# Tuning a helical minibinder against a STAS domain

A phenylalanine juts from a helix of the target, a STAS domain-containing protein from an unclassified Synechococcus. Around it lies a largely hydrophobic surface with charged residues at its rim. The binder is a helical miniprotein of 89 residues. All structures and outcomes here are computed predictions, and none has been checked by experiment.

Target sequence: MSSVHVLSPTGILNGESGEALEEQIRTALESTTSPLLVDCSALTFMDSSGFGHLVVALKLARQQQRDLFLCGLSAQLLMVLQLTGTDKVFRMFESRQDCEDSLAATS

Starting binder: DDDDDEDDDDDEIDEYLDEILSDEALDALDAVLELLERFMKLAGPKFINIEKVPKLVPEKRDEFIEAFKGGNPEKVEELLLKVIEEAAQ

Modelled complex:
Amino acid sequence: MSSVHVLSPTGILNGESGEALEEQIRTALESTTSPLLVDCSALTFMDSSGFGHLVVALKLARQQQRDLFLCGLSAQLLMVLQLTGTDKVFRMFESRQDCEDSLAATS
Amino acid sequence: DDDDDEDDDDDEIDEYLDEILSDEALDALDAVLELLERFMKLAGPKFINIEKVPKLVPEKRDEFIEAFKGGNPEKVEELLLKVIEEAAQ
Repeated sequence: MSSVHVLSPTGILNGESGEALEEQIRTALESTTSPLLVDCSALTFMDSSGFGHLVVALKLARQQQRDLFLCGLSAQLLMVLQLTGTDKVFRMFESRQDCEDSLAATS
Repeated sequence: DDDDDEDDDDDEIDEYLDEILSDEALDALDAVLELLERFMKLAGPKFINIEKVPKLVPEKRDEFIEAFKGGNPEKVEELLLKVIEEAAQ
């Protein structure tokens, strides 16, 4: 079993829920050394404010040389990343299991 | 440490992320997402192949970024309408 810290936001990633996710990531970065995974499979929509918080979270992880991964993105969420070009920056997986399998294979 | 050669791609990424987080870029993104949401509500999946939209946007990414950075919402809207028209075929 790979050691990844999973965050599973639900509903709409907006200014309020995005801020909450960002704070969860700040806390996880301080409390664990594991890679972080945001499981987006329960998200239906992401607005510009939610996207902004997700990017801030990526910057926080990058500043500490920690991995932050995404999985389970819907077409709408993927489109937001592609509109902004951040799909080339975020490392994404189809599912949580695919992420865990990839980490175990690369040891 | 003064040597950044190993991190050249990382420096470009961090600068890009800062540009995308600007008020202007996020406002332009908000306008684009609002327009797309209205199209999805009015036309529904029958007229727009939502699976094609993520594949078509990267082809015009440099144009979107330049319009975002220039604070040109009319250009951003024009680019999005082209993507939507292609996805509707």

That phenylalanine is the target's F51, covered by binder I20, L26 and L29. The binder's first helix runs past target V55, K59 and R62, its second past S48 and V80, and its third past L83 and K88. Each trial alters the parent sequence, meaning the best design so far.

## Trial 1: D11E + V32A + K55E + V57I

Binder V32 and V57 both rest on target L83, while binder D11 and K55 make no steady contact. The combination is predicted to be neutral, and the parent sequence stays. I57 reaches target M79 and Q82 as well as L83, A32 lets go of L83, and binder F68 settles against it. Gains and losses may cancel, but this trial cannot separate them.

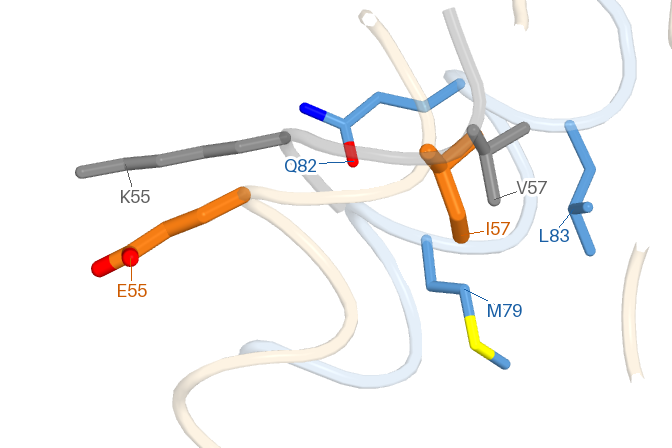
V57I and K55E with target M79, Q82 and L83; old side chains are gray, new ones orange and target residues blue. Only one of the repeated predictions is pictured each time, with dashes for its possible hydrogen bonds; some don't hold up in repeat predictions, and the text doesn't count them.

## Trial 2: D14Y + Y16D + E51L + V57F

In the binder, D14 forms a salt bridge with target R62, Y16 hydrogen-bonds to the target's T84 backbone, V57 touches L83, and E51 has no steady partner. These changes are predicted to be deleterious and are dropped. The binder shifts: Y14 takes over the T84 bond, D16 loses contact, and L51 and F57 meet target M79. Both salt bridges to R62 disappear, which may outweigh the new packing.

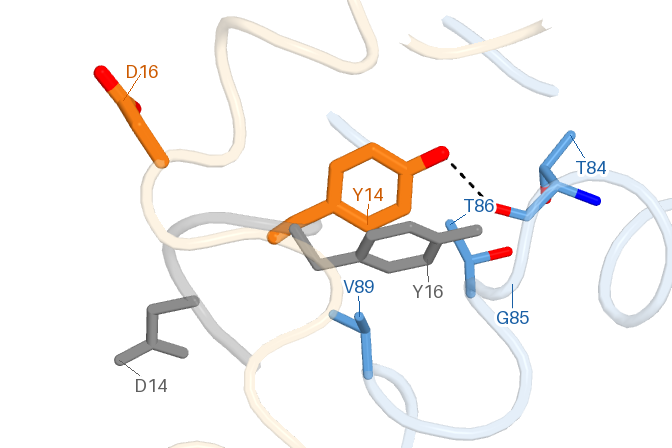
D14Y and Y16D with target T84, G85, T86 and V89, the old binder superimposed on the new pose.

## Trial 3: L17D + L26H + P54T + P58D

Binder L17 lies against target V55, L58 and K59, and binder L26 against F51. Of the prolines, P54 grazes target Q82 and P58 has no steady contact. The result is predicted to be strongly deleterious, and no reliable binding arrangement emerges. Burying a charged aspartate where L17 sat is a plausible cause, though the other changes may contribute.

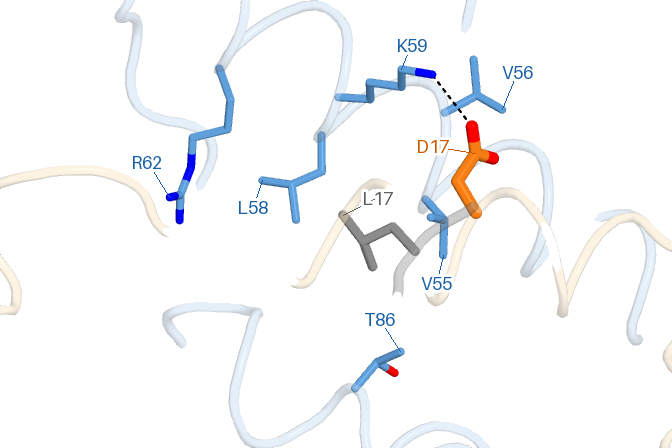
L17D with target V55, L58, K59 and their neighbours.

## Trial 4: D5I + D10E + K55E

Binder D10 holds target R62 through a salt bridge and a backbone hydrogen bond; D5 and K55 have no regular partners. Together the changes are predicted to be neutral and are not kept. E10 only brushes R62, I5 and E55 engage nothing, and binder V57 slips off target L83. The bonds made by D10 appear dispensable here.

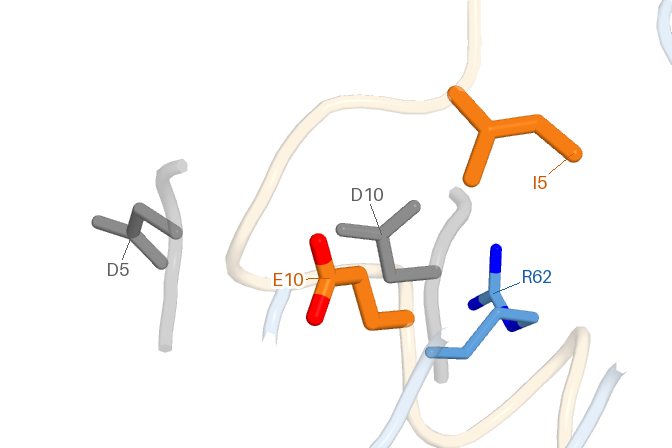
D10E and D5I with target R62.

## Trial 5: L33I + P54I + F68I + A88L

Binder L33 sits on target D47 and V80. P54 and F68 skim target Q82 and L83 respectively, and binder A88 makes no steady contact. This set is predicted to be beneficial and becomes the parent sequence.

I33 adds target F45, I54 covers A75 and M79, and I68 presses on L83, while L88 stays uninvolved. Binder E37 also gains target F45, and binder I65 gains T84 and G85. Broader hydrophobic coverage probably explains the gain, although no single change can claim it.

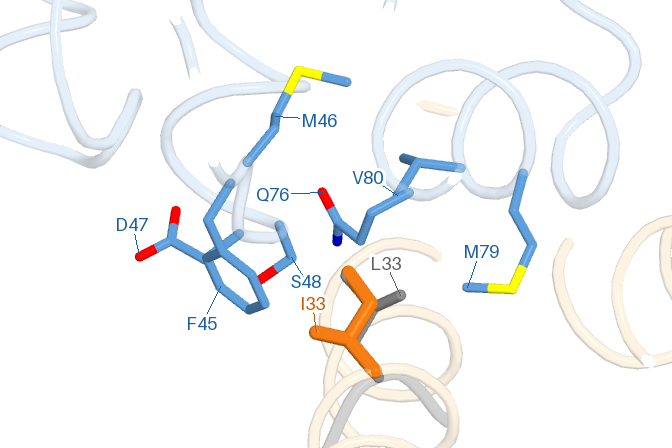
L33I with target F45, D47, V80 and nearby residues.

## Trial 6: Y16W + D18E + F64L

Binder Y16 bonds to the target's T84 backbone, D18 pairs with target K59, and F64 leans on target L83. The trio is predicted to be deleterious. W16 keeps the bond and adds target G85, L64 still meets L83, and E18 loses the salt bridge. The contacts give no clear cause, though tryptophan may be too bulky or leucine a poor substitute for the ring.

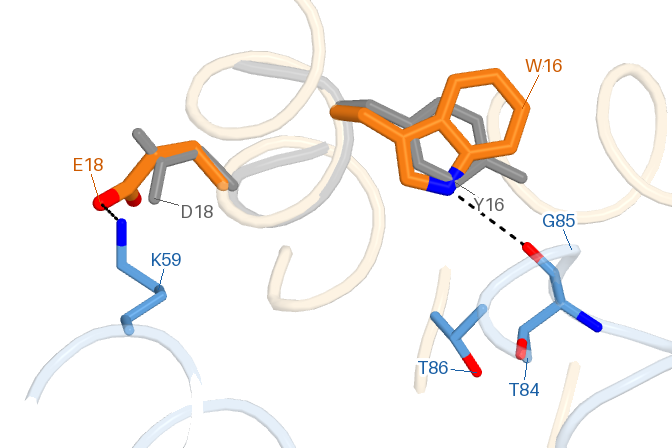
Y16W and D18E with target K59, T84, G85 and T86.

## Trial 7: P58I

Binder P58 makes only glancing contact with target Q82. Isoleucine here is predicted to be neutral, so proline stays. I58 does rest against Q82, but covering a polar side chain with hydrocarbon may offer little.

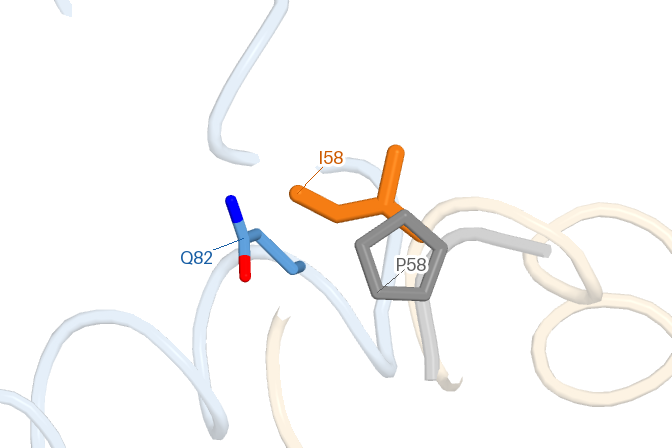
P58I with target Q82.

## Trial 8: L26N + E37G + R61L + I65L

Binder L26 and E37 touch target F51 and F45 respectively. R61 forms a salt bridge with target D87 and lies along K88, while I65 covers target T84 and G85. Replacing all four is predicted to be deleterious.

N26 trades the F51 ring for a hydrogen bond to target S48, G37 loses contact, L61 only skims the surface, and L65 keeps just T84. Binder L29 and I68 also leave target L83. Lost packing and the lost charge pair could both matter.

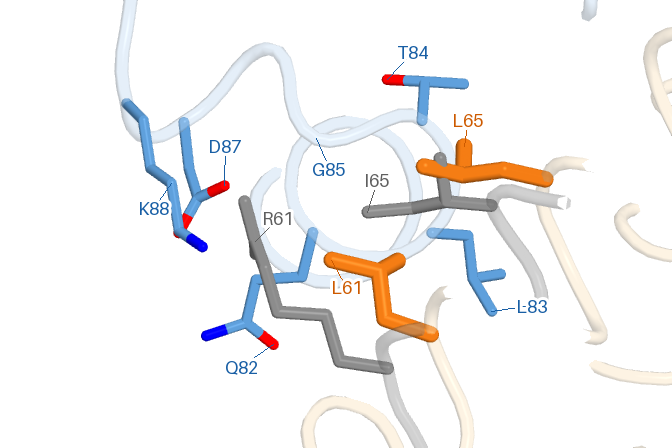
R61L and I65L with target T84, G85, D87, K88 and their neighbours.

## Trial 9: D18A

Binder D18 forms a salt bridge with target K59. Trimming it to alanine is predicted to be neutral, and the parent sequence is unchanged. A18 hardly reaches K59, so the bridge seems to add little, as is common when water competes for the charges. Its loss is therefore an unlikely explanation for trial 6.

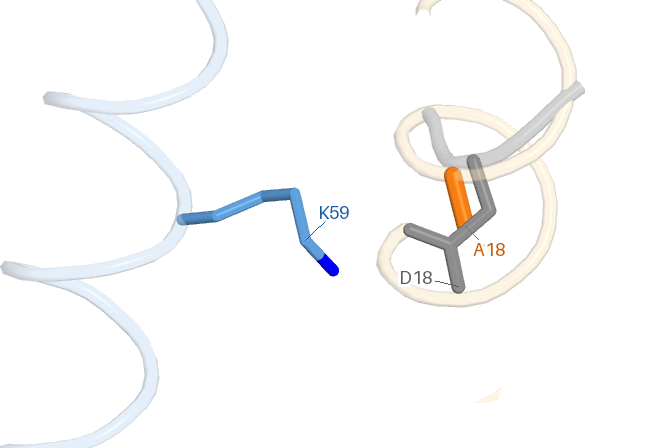
D18A with target K59.

## Trial 10: L21F

Binder L21 nestles against target G52, V55 and V56. The change is predicted to be deleterious. F21 retains G52 and V56 but loses V55. A glycine leaves a shallow hollow on a helix, and branched leucine probably fits this one better than a flat, rigid ring.

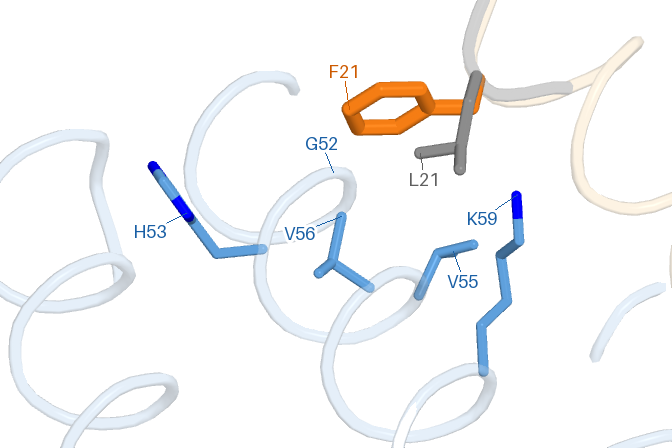
L21F with target G52, H53, V55, V56 and K59.

## Trial 11: V57I

Binder V57, on the third helix, touches target L83. Lengthening it by one carbon is predicted to be strongly beneficial, and I57 enters the parent sequence.

I57 spans target M79, Q82 and L83. Nearby, binder I54 gains a backbone hydrogen bond to Q82 and binder P58 closes against it, suggesting that the longer side chain seats this helix better. The same change was part of neutral trial 1, so its value apparently depends on the surrounding sequence.

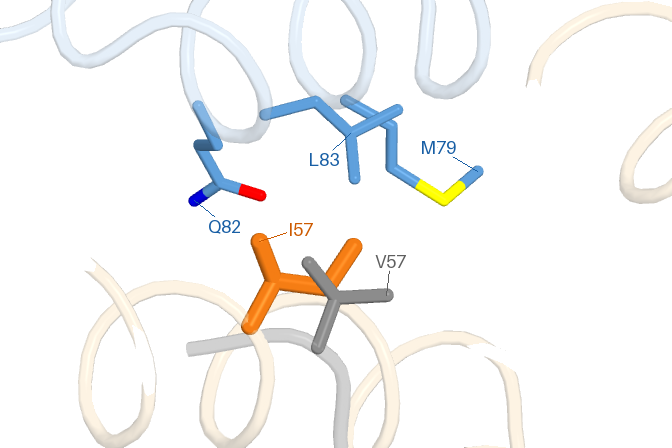
V57I with target M79, Q82 and L83.

## Trial 12: Y16F + V32A + L35Y

Binder Y16 hydrogen-bonds to the target's T84 backbone, V32 touches target L83, and L35 has no steady contact. Predicted to be beneficial, all three changes are carried forward.

F16 gives up the bond and lies on target G85 and V89. A32 largely withdraws from L83 as binder L29 regains it, and Y35 stays off the target. A purely hydrophobic ring may suit the V89 patch, but its effect is not isolated.

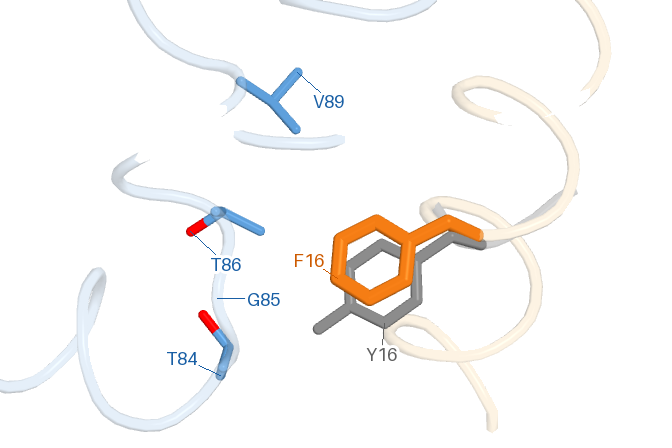
Y16F with target T84, G85, T86 and V89.

## Trial 13: D30Q

Binder D30 now only brushes target S48. Glutamine is predicted to be neutral and is not adopted. Q30 lies against S48 and hydrogen-bonds to both its side chain and its backbone. These bonds may merely replace ones that both partners would make with water.

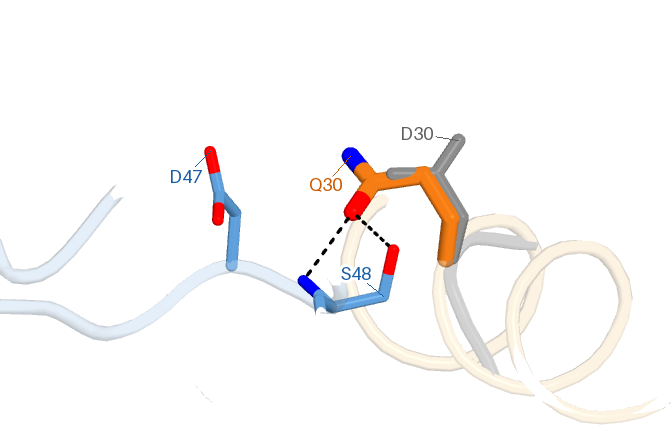
D30Q with target D47 and S48.

## Trial 14: I57L

Binder I57 contacts target M79, Q82 and L83. Its isomer leucine is predicted to be neutral, leaving isoleucine in place. L57 keeps M79 and Q82 without L83, which suggests that reaching those two residues is what sets both side chains apart from valine.

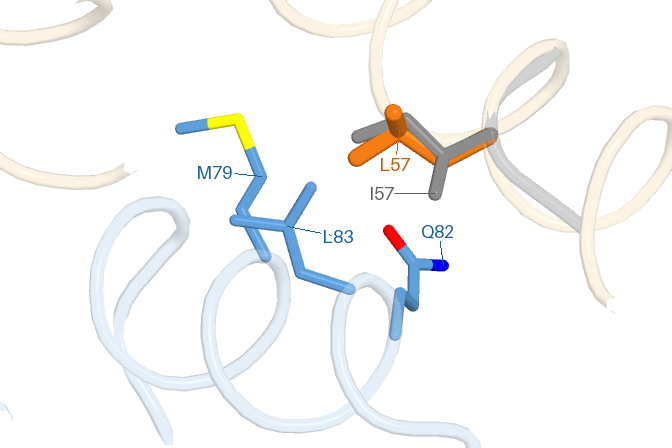
I57L with target M79, Q82 and L83.

## Trial 15: I20L + G44A + I54M + V76A

Binder I20 touches target F51 and T84, while I54 covers target A75 and L78 and makes a backbone bond to Q82. Binder G44 and V76 lack steady target contacts. The set is predicted to be deleterious.

L20 and M54 preserve the old contacts, M54 adds target M79, and binder F16 loses target G85. These small differences do not readily explain the outcome; the binder's own packing might suffer.

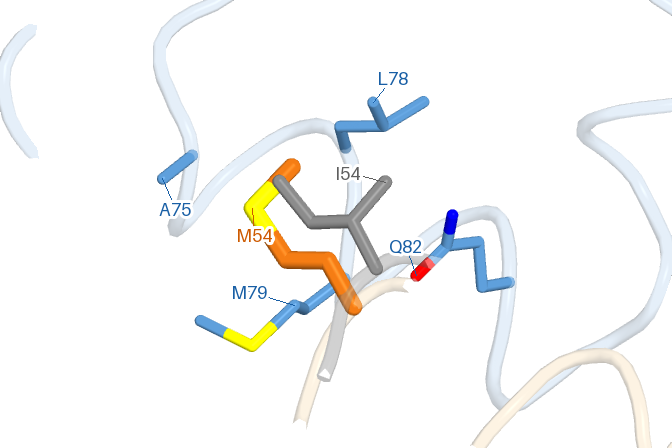
I54M with target A75, L78, M79 and Q82.

## Trial 16: F16Q + L29E + I54S + I57Q

Binder L29 sits centrally among target S48, F51, V80, L83 and T84. F16 covers target G85 and V89, and I54 and I57 line the target helix from A75 to L83. This combination is predicted to be strongly deleterious. The binder can no longer be placed with confidence, probably because polar side chains pay heavily to shed water against a hydrophobic surface.

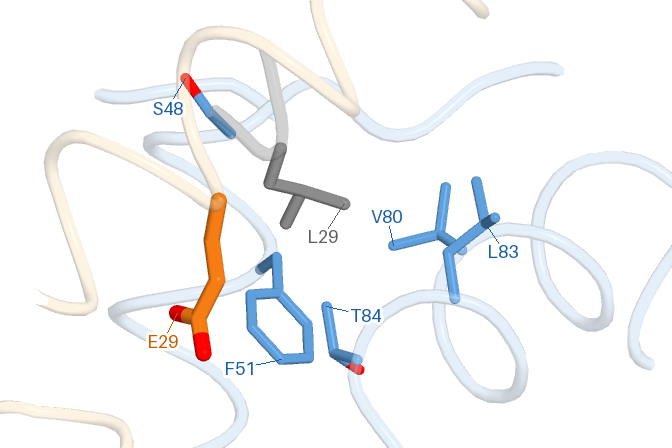
L29E with target S48, F51, V80, L83 and T84.

## Trial 17: P58A

Binder P58 rests against target Q82. The change is predicted to be neutral and is not retained. A58 keeps only a faint contact, while binder I54 regains target M79. Together with trial 7, this suggests a tolerant position.

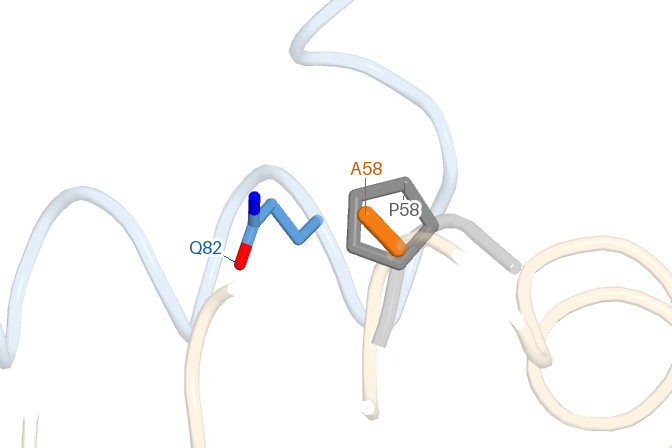
P58A with target Q82.

## Trial 18: L29I + I33L + I50P + F64K

Binder L29 bridges target F51 and the helix bearing V80 and L83, and I33 touches target F45, D47, S48 and V80. I50 grazes target A75, and F64 covers L83. The changes are predicted to be strongly deleterious.

I29 loses V80 and L83, L33 loses F45 and S48, K64 scarcely reaches L83, and P50 has no steady contact. Binder I54 also loses its bond to target Q82. Thinner packing, a charge beside L83 and a proline in the third helix are all plausible causes.

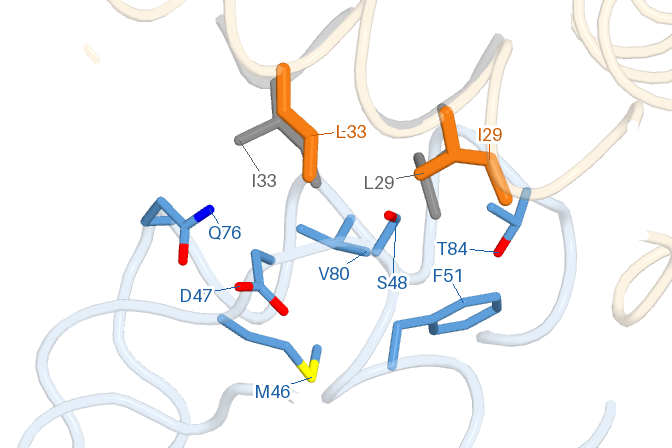
I33L and L29I with target D47, S48, F51, V80, T84 and nearby residues.

## The resulting design

The best design comes from trial 12 and is predicted to be far better than the start, with a confidently modelled interface. It carries Y16F + V32A + L33I + L35Y + P54I + V57I + F68I + A88L.

Final binder: DDDDDEDDDDDEIDEFLDEILSDEALDALDAAIEYLERFMKLAGPKFINIEKVIKLIPEKRDEFIEAIKGGNPEKVEELLLKVIEEALQ

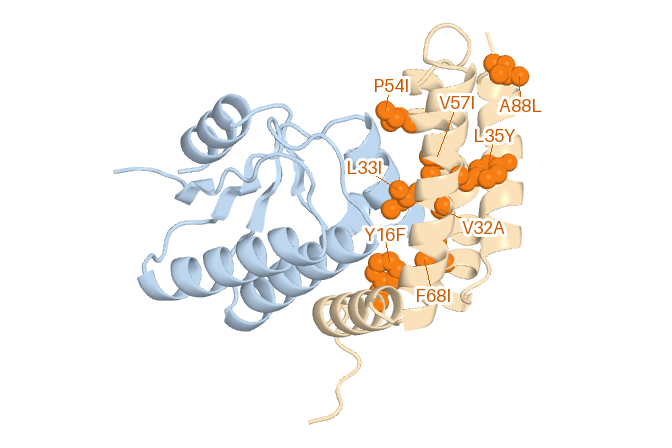
The final complex, with the target pale blue, the binder pale orange and side chains that differ from the start as orange spheres.

## What this target wants from a binder

The predictions favor a continuous, closely fitted hydrophobic face. Aliphatic binder residues L17 and L21 cover the region around target V55, and I20, L26 and L29 surround target F51. Binder L29 and I33 extend to target V80, while the rings of binder F16 and F64 cover target V89 and L83 respectively. Most of these positions were changed only in groups, so their individual roles are inferred.

The clearest single gain is at binder position 57, where isoleucine or leucine reaches target M79 and Q82, with binder I54 alongside on A75 and L78.

At the rim, the favored design pairs binder D10 and D14 with target R62, and binder R61 with target D87. Polar contacts do not automatically help, however: removing the salt bridge at binder position 18 or adding hydrogen bonds at 30 makes no clear predicted difference. Position 58 is similarly permissive.

The predictions disfavor sets of changes that put charged or polar side chains into the hydrophobic face, especially those involving binder positions 17, 29, 54, 57 and 64. They also disfavor phenylalanine at 21, where shape appears to count for more than added hydrophobic bulk.